The binder covers a largely hydrophobic surface, where strands lie beside a helix and loops line the rim, on a GIY-YIG nuclease family protein from Hyphomicrobiales.

Target sequence: MEESGRLIRNYGLFWRKHEVDWKQRRHGRLIGLGVRKINGGRVDFSQQRGIYALYDDTFRLIYVGQAGGKDRRLYPRLRKHAHSVLSERWTRFSWFGICDVDWETAVDIRGLREVPDEIRTDRVNVLNHLEAILIMAGEPIKNLKGGIFGKDVTHFRQVPLNRQHQKPDEEDFSEEEE

Starting design, a 74-residue minibinder: GISIEVIELRWEIVIAFLLAIDRNPEFGESPEFKKYLKEVLKASVTKSAKELRKLKKEVKKKLKRMEEEFEKEQ

In silico complex, binder last:
């Protein structure tokens, strides 16, 4: 089958700023775990591309930006905000990514597939995903659990720093998404 | 397919709407805001990069005017 005709491939909601090591310049990691068993396994999203949103402790939107080209990927972008004038204002972040996970390589912490120069999807999918981002980023209290994208877009839960060496077990997964 | 440049331009438009919601949540809940948002997003998926740069500028200007008019009516 051809690749899925979808813009957003995966996302994370309200990941905690303090569960990331911001001291790394080149090897910083953003580790997530798929919420469904079929997407089990840890993934490093440091090189993700897409939209991200920063929130304070009351889930008030503080900043919204894009993570794009090679030197502006997700971790470097967020690291900049962790060392800027905004650093004391945000404690959580959400992100919505266009890079798929590389499930073919058998490793403990998986990487992402490179994004082609063009993404194959249709105008209806693009519109739906832009609207979903607006809802999930713009109405955080109403959308704490996610699910608006449907089951073809994977929600990744943040792996805390103290658990990044541990393999997931059965209780780390949730019920299947709808 | 859709180029990454075009996708990123559409994201800049989405960001403009999110910033308007952040500045004034009541305006963001207004029927006028929601109607304009839907119209712009629908139009954006058929536009070239050049047209999207023009649309982005128009959206930023119009949202500012709409927000100001909304505040006058309170």
């Amino acid at each position: 089958m051809e690749e899925s005709g979808r813009l957003i491939r995966n996302y994370g909601l309200f990941w905690r700023k303090h569960e990331v090591d911001w001291k790394q310049r080149r090897h910083g990691r953003l580790i997530g775990l798929g919420v469904r068993k079929i997407n089990g396994g840890r993934v490093d999203f440091s090189q993700q591309r897409g939209i991200y949103a920063l929130y304070d402790d009351t889930f008030r939107l503080i900043y919204v930006g894009q993570a794009g080209g090679k030197d502006r990927r997700l971790y470097p972008r967020l690291r900049k905000h962790a060392h800027s004038v905004l650093s004391e204002r945000w404690t959580r972040f959400s992100w919505f990514g266009i890079c798929d996970v590389d499930w073919e390589t058998a490793v403990d912490i998986r990487g992402l597939r490179e994004v082609p120069d063009e993404i194959r999807t249709d105008r209806v999918n693009v519109l739906n995903h832009l609207e979903a981002i607006l809802i999930m980023a713009g109405e955080p209290i109403k959308n704490l659990k996610g699910g608006i994208f449907g089951k073809d877009v994977t929600h990744f839960r943040q792996v805390p720093l103290n658990r990044q060496h541990q393999k997931p077990d059965e209780e780390d997964f949730s019920e299947e998404e709808e | 397919g859709i180029s990454i440049e075009v996708i990123e331009l559409r994201w800049e438009i989405v960001i403009a709407f999110l910033l308007a919601i952040d500045r004034n949540p009541e305006f963001g809940e207004s029927p006028e805001f929601k109607k304009y948002l839907k119209e712009v997003l629908k139009a954006s998926v058929t536009k070239s990069a050049k047209e999207l740069r023009k649309l982005k500028k128009e959206v930023k200007k119009k949202l500012k005017r709409m927000e100001e008019e909304f505040e006058k009516e309170q």

All structures here are computed, and each effect comes from comparing modelled interfaces, with nothing measured. Every variant makes one edit to the reference, the best binder so far, beginning with the starting design.

## Variant 1: L18V

What does L18V do to binding?

Prediction: It weakens binding greatly.

L18, on the binder's first helix, lies against target V64, L134 and A137. Valine keeps only L134, probably because it is too short to span the gap between strand and helix. New contacts elsewhere, including a salt bridge from binder E29 to target K142, do not compensate. L18 stays.

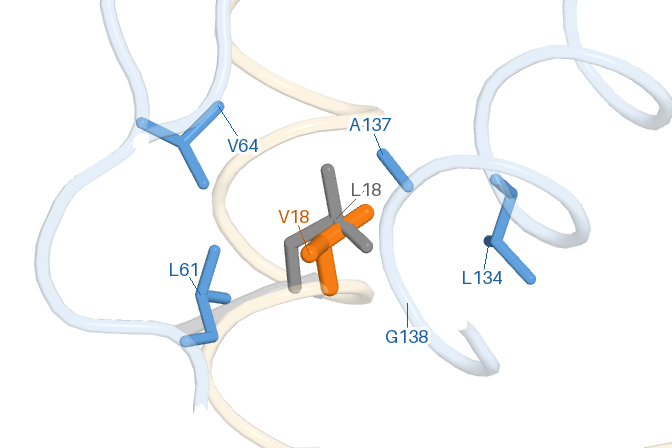
L18V near target V64, L134 and A137, with the old side chain gray, the new one orange and target residues blue. Dashes in these pictures mark polar contacts in a single prediction; the text goes by what most predictions agree on, which may be fewer bonds.

## Variant 2: L19K

Is binding to the target enhanced by L19K?

Prediction: Yes, enhanced.

On the binder's first helix, L19 has no consistent partner. Lysine grazes target V64, and binder I15 gains contact with target Q66. These small changes hardly explain the gain, though a polar residue may suit this peripheral site. L19K enters the reference.

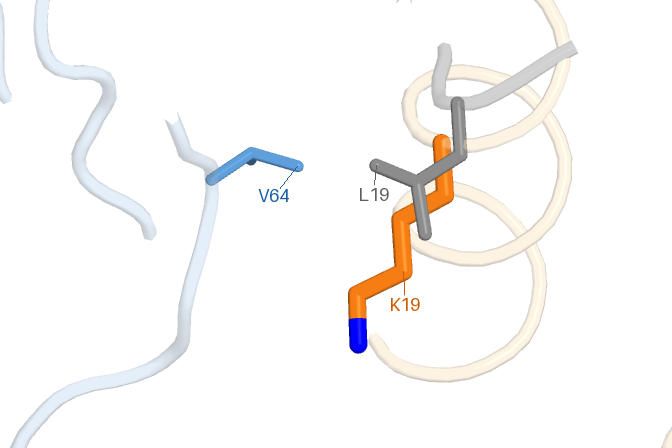
L19K beside target V64.

## Variant 3: L41Q

Is complex formation favoured or disfavoured by L41Q?

Prediction: Strongly disfavoured.

L41, on the binder's third helix, rests against target L130, E131 and L134. The variant cannot be placed reliably on the target, so its contacts are unknown. Burying a polar amide between leucines is plausibly costly. The edit is dropped.

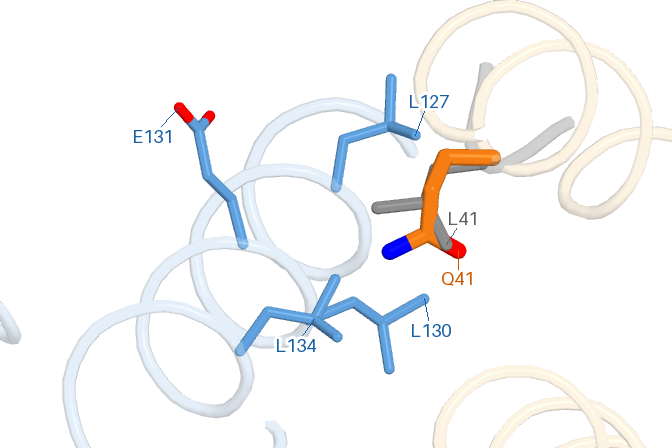
L41Q with target L127, L130, E131 and L134.

## Variant 4: I4F

What does I4F do to binding?

Prediction: Nothing notable; binding holds steady.

Early in the binder's first helix, I4 touches target V115, D117 and I119, with a backbone hydrogen bond to D117. Phenylalanine instead meets target R49 and I98, while binder E8 loses its salt bridge to R49. Gains and losses seem to cancel, and I4 stays.

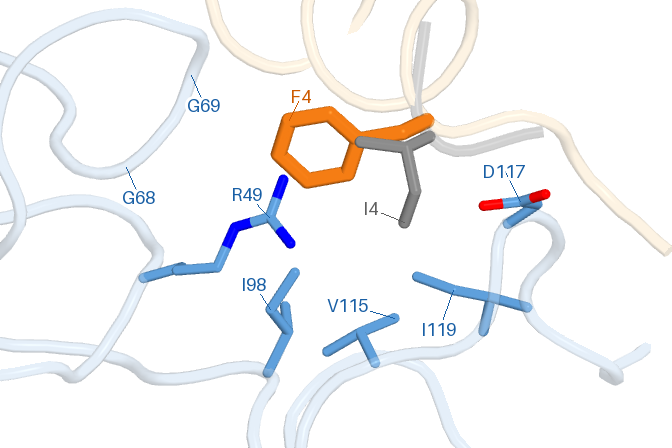
I4F among target R49, I98, V115, D117 and I119.

## Variant 5: V14E

Is binding enhanced by V14E?

Prediction: No, diminished.

V14, midway along the binder's first helix, contacts target L130 and L134. Glutamate keeps L130 but trades L134 for I133. Its charge probably sits poorly among these nonpolar side chains. The reference is unchanged.

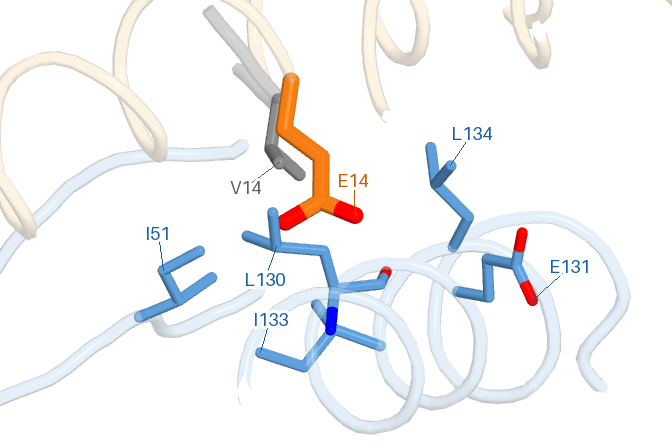
V14E near target L130, I133 and L134.

## Variant 6: L18M

Is complex formation favoured or disfavoured by L18M?

Prediction: Disfavoured.

Methionine reaches target V64, L134 and A137 just as leucine does, although binder I15 loses target Q66. The contacts explain little; a flexible, unbranched chain may fit less snugly. Leucine is retained.

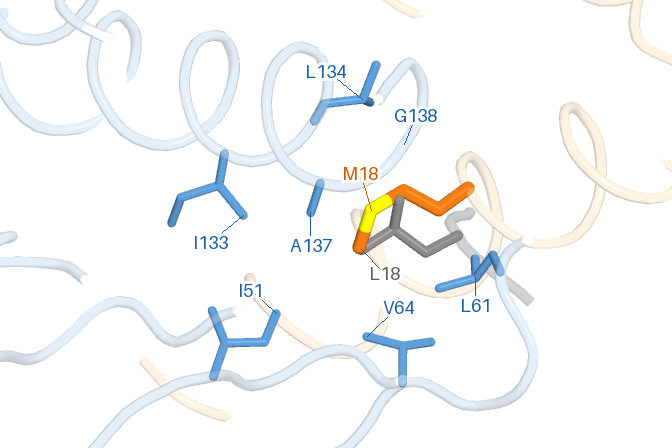
L18M facing target V64, L134 and A137.

## Variant 7: D22A

What does D22A do to binding?

Prediction: It strengthens binding greatly.

Late in the binder's first helix, D22 lies against target L61. Alanine keeps that contact and adds a backbone hydrogen bond to target R60. Binder L18 now reaches target L61, and binder P25 meets R60. Removing a charge beside a leucine probably lets this end settle closer. D22A is carried forward.

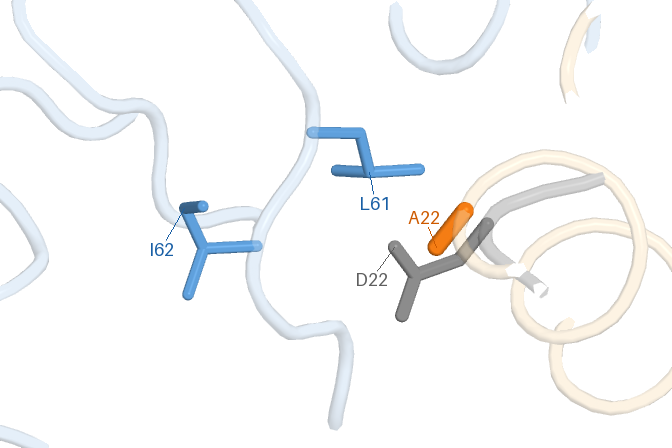
D22A beside target L61 and I62.

## Variant 8: R10L

Is binding enhanced by R10L?

Prediction: No, essentially unaltered.

Arginine and leucine at this first-helix position both lean on target L130. That suggests the contact uses arginine's hydrocarbon stem and has little need of its charge. R10 remains.

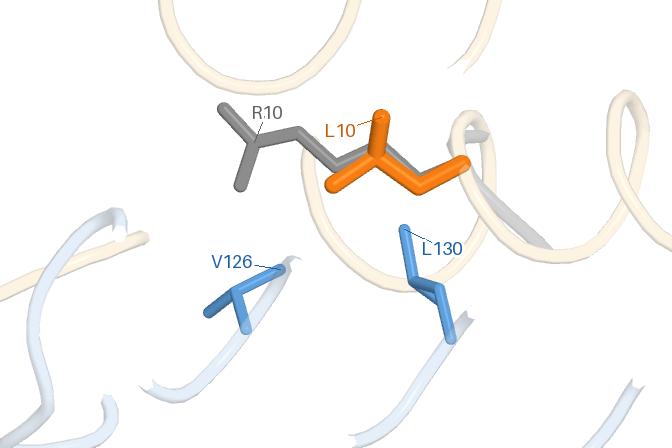
R10L near target V126 and L130.

## Variant 9: L18Q

Is complex formation favoured or disfavoured by L18Q?

Prediction: Strongly disfavoured.

Binder L18 now touches target L61, V64, L134 and A137. Glutamine holds only V64 and L134, and binder A22 and P25 let go of target R60. An amide in this hydrophobic pocket appears to unsettle the nearby helix end too. The edit is discarded.

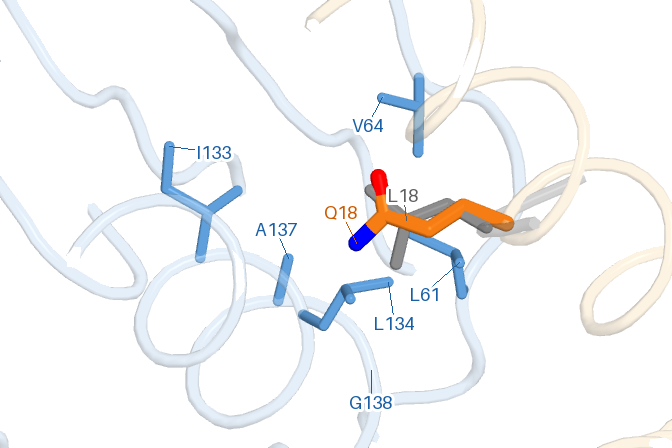
L18Q among target L61, V64, L134 and A137.

## Variant 10: W11V

What does W11V do to binding?

Prediction: It weakens binding.

W11, on the binder's first helix, covers target G50, I51, Q66 and I98. Valine retains only I51 and Q66, and probably leaves space unfilled. The reference keeps W11.

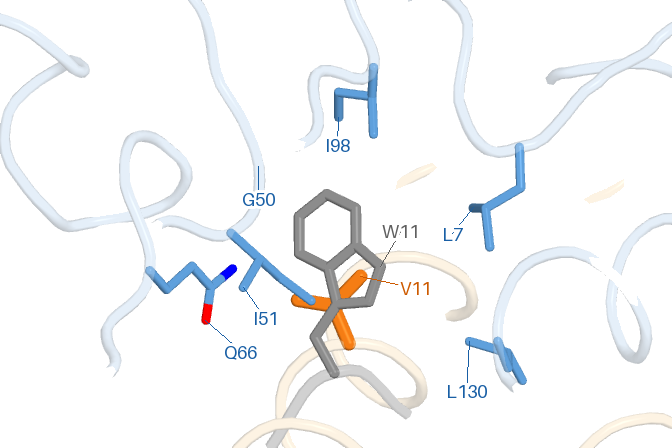
W11V with target G50, I51, Q66 and I98.

## Variant 11: L18M

Is binding enhanced by L18M now that the reference carries D22A?

Prediction: No, diminished.

Methionine matches leucine's contacts with target L61, V64, L134 and A137, while binder K19 loses V64. A repeated setback with the pocket contacts intact suggests that shape matters as well as hydrophobicity. L18 stays.

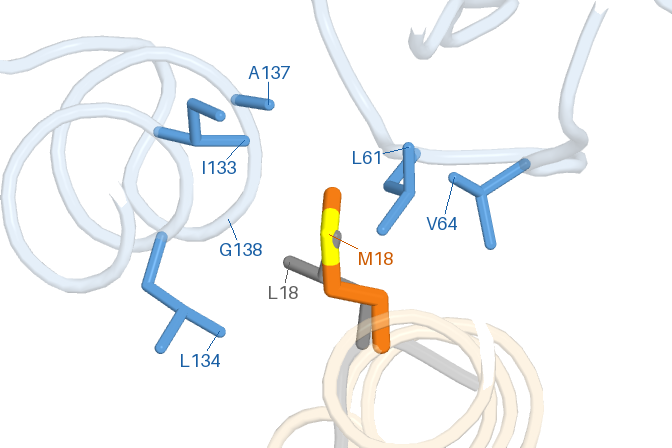
L18M among target L61, V64, L134 and A137.

## Variant 12: W11F

Is complex formation favoured or disfavoured by W11F?

Prediction: Favoured.

Phenylalanine gives up target G50, keeps I51, Q66 and I98, and adds L7, I8 and L130. Binder V14 and I15 also gain target I51. The smaller, wholly nonpolar ring seems to seat better than tryptophan while filling space that valine cannot. W11F joins the reference.

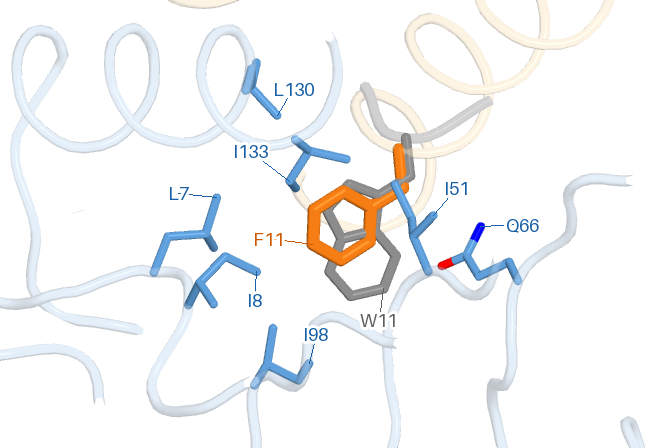
W11F surrounded by target L7, I8, I51, Q66, I98 and L130.

## Variant 13: I2V

What does I2V do to binding?

Prediction: Nothing notable; binding stays about level.

In the binder's opening loop, either residue touches target T121 and forms a backbone-to-backbone hydrogen bond with target I119. Such a bond should tolerate a slightly shorter side chain. I2 is retained.

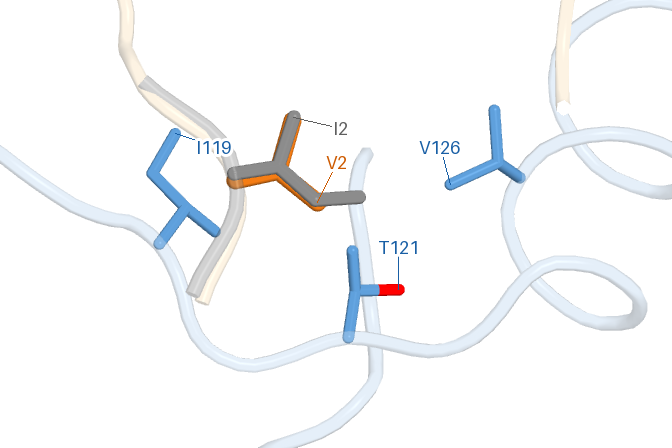
I2V beside target I119 and T121.

## Variant 14: V14W

Is binding enhanced by V14W?

Prediction: No, greatly diminished.

Binder V14 nestles among target I51, L130 and L134, whereas tryptophan touches only L130. Binder R10 also loses target L130, and binder F11 loses target L7. The bulky ring probably wedges the surfaces apart. V14 stays.

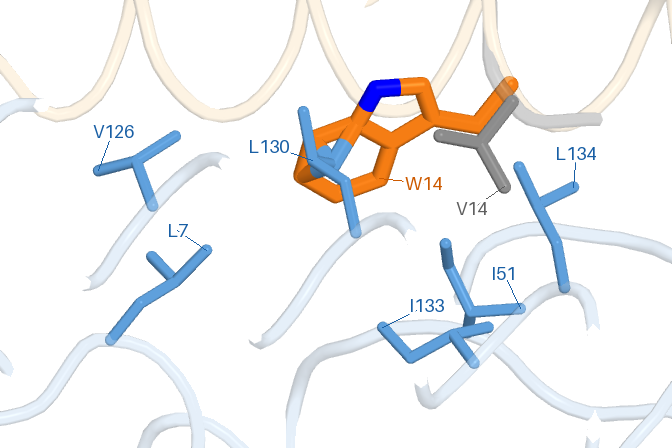
V14W near target L7, I51, L130 and L134.

## Variant 15: K19E

Is complex formation favoured or disfavoured by K19E?

Prediction: Neither; formation is essentially unaffected.

Binder K19 rests on target V64, which glutamate only brushes. Since reversing the charge matters so little, the earlier gain from L19K more likely reflects polarity or the removal of leucine than positive charge. K19 remains.

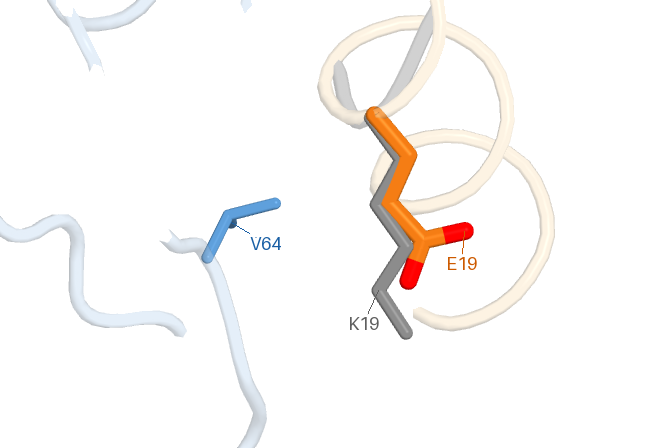
K19E beside target V64.

## Variant 16: E8D

What does E8D do to binding?

Prediction: Nothing notable; binding holds steady.

E8, on the binder's first helix, forms a salt bridge with target R49 and lies against target Q66, with a backbone hydrogen bond to it. Aspartate also pairs with R49 and hydrogen bonds to Q66, so the shorter acid appears sufficient. E8 is kept.

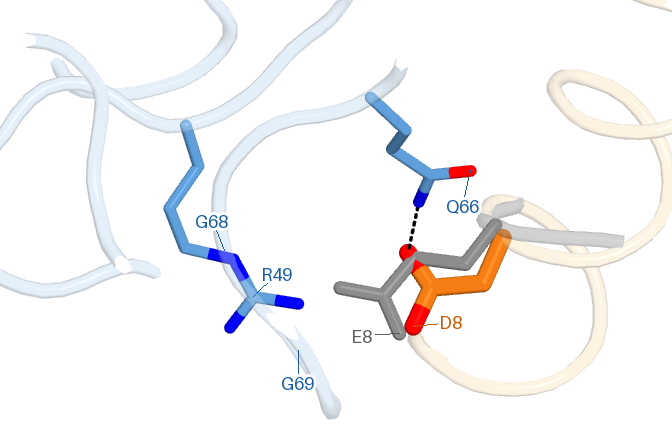
E8D with target R49 and Q66.

## The final design

The best design combines L19K, D22A and W11F. Its interface is modelled with confidence, and it is predicted to bind far better than the starting design.

Final sequence: GISIEVIELRFEIVIAFLKAIARNPEFGESPEFKKYLKEVLKASVTKSAKELRKLKKEVKKKLKRMEEEFEKEQ

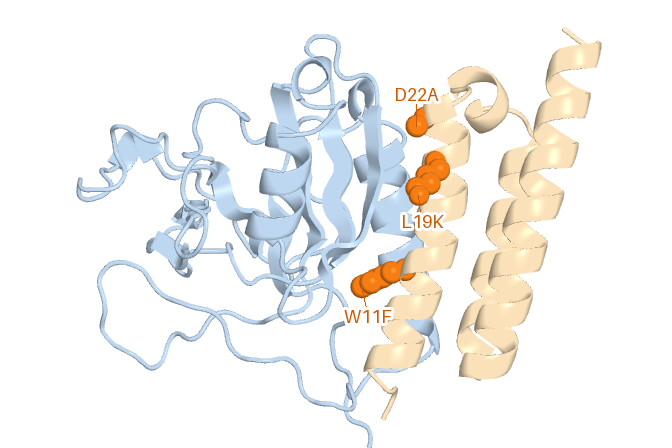
The final complex, with the target pale blue, the binder pale orange and the side chains changed by W11F, L19K and D22A as orange spheres.

## What this target wants

The predictions favour a closely fitted hydrophobic face on the binder's first helix. Position 11 does best with phenylalanine, reaching target L7, I8, I51 and I98. Position 14 suits a small nonpolar residue such as valine, and position 18 prefers leucine to every alternative tried. On the third helix, binder L41 supplies further hydrophobic contact with target L130 and L134.

At the rim, the predictions favour alanine over aspartate at binder position 22, beside target L61, and a polar residue of either charge at 19. Binder positions 2, 4, 8 and 10 tolerate the edits tried, though only acids are compared at 8.

The changes to avoid, by these predictions, lie in the core of the interface: charge or great bulk at binder position 14, a polar amide at 18 or 41, shrinking 11 or 18 to valine, and flexible methionine at 18.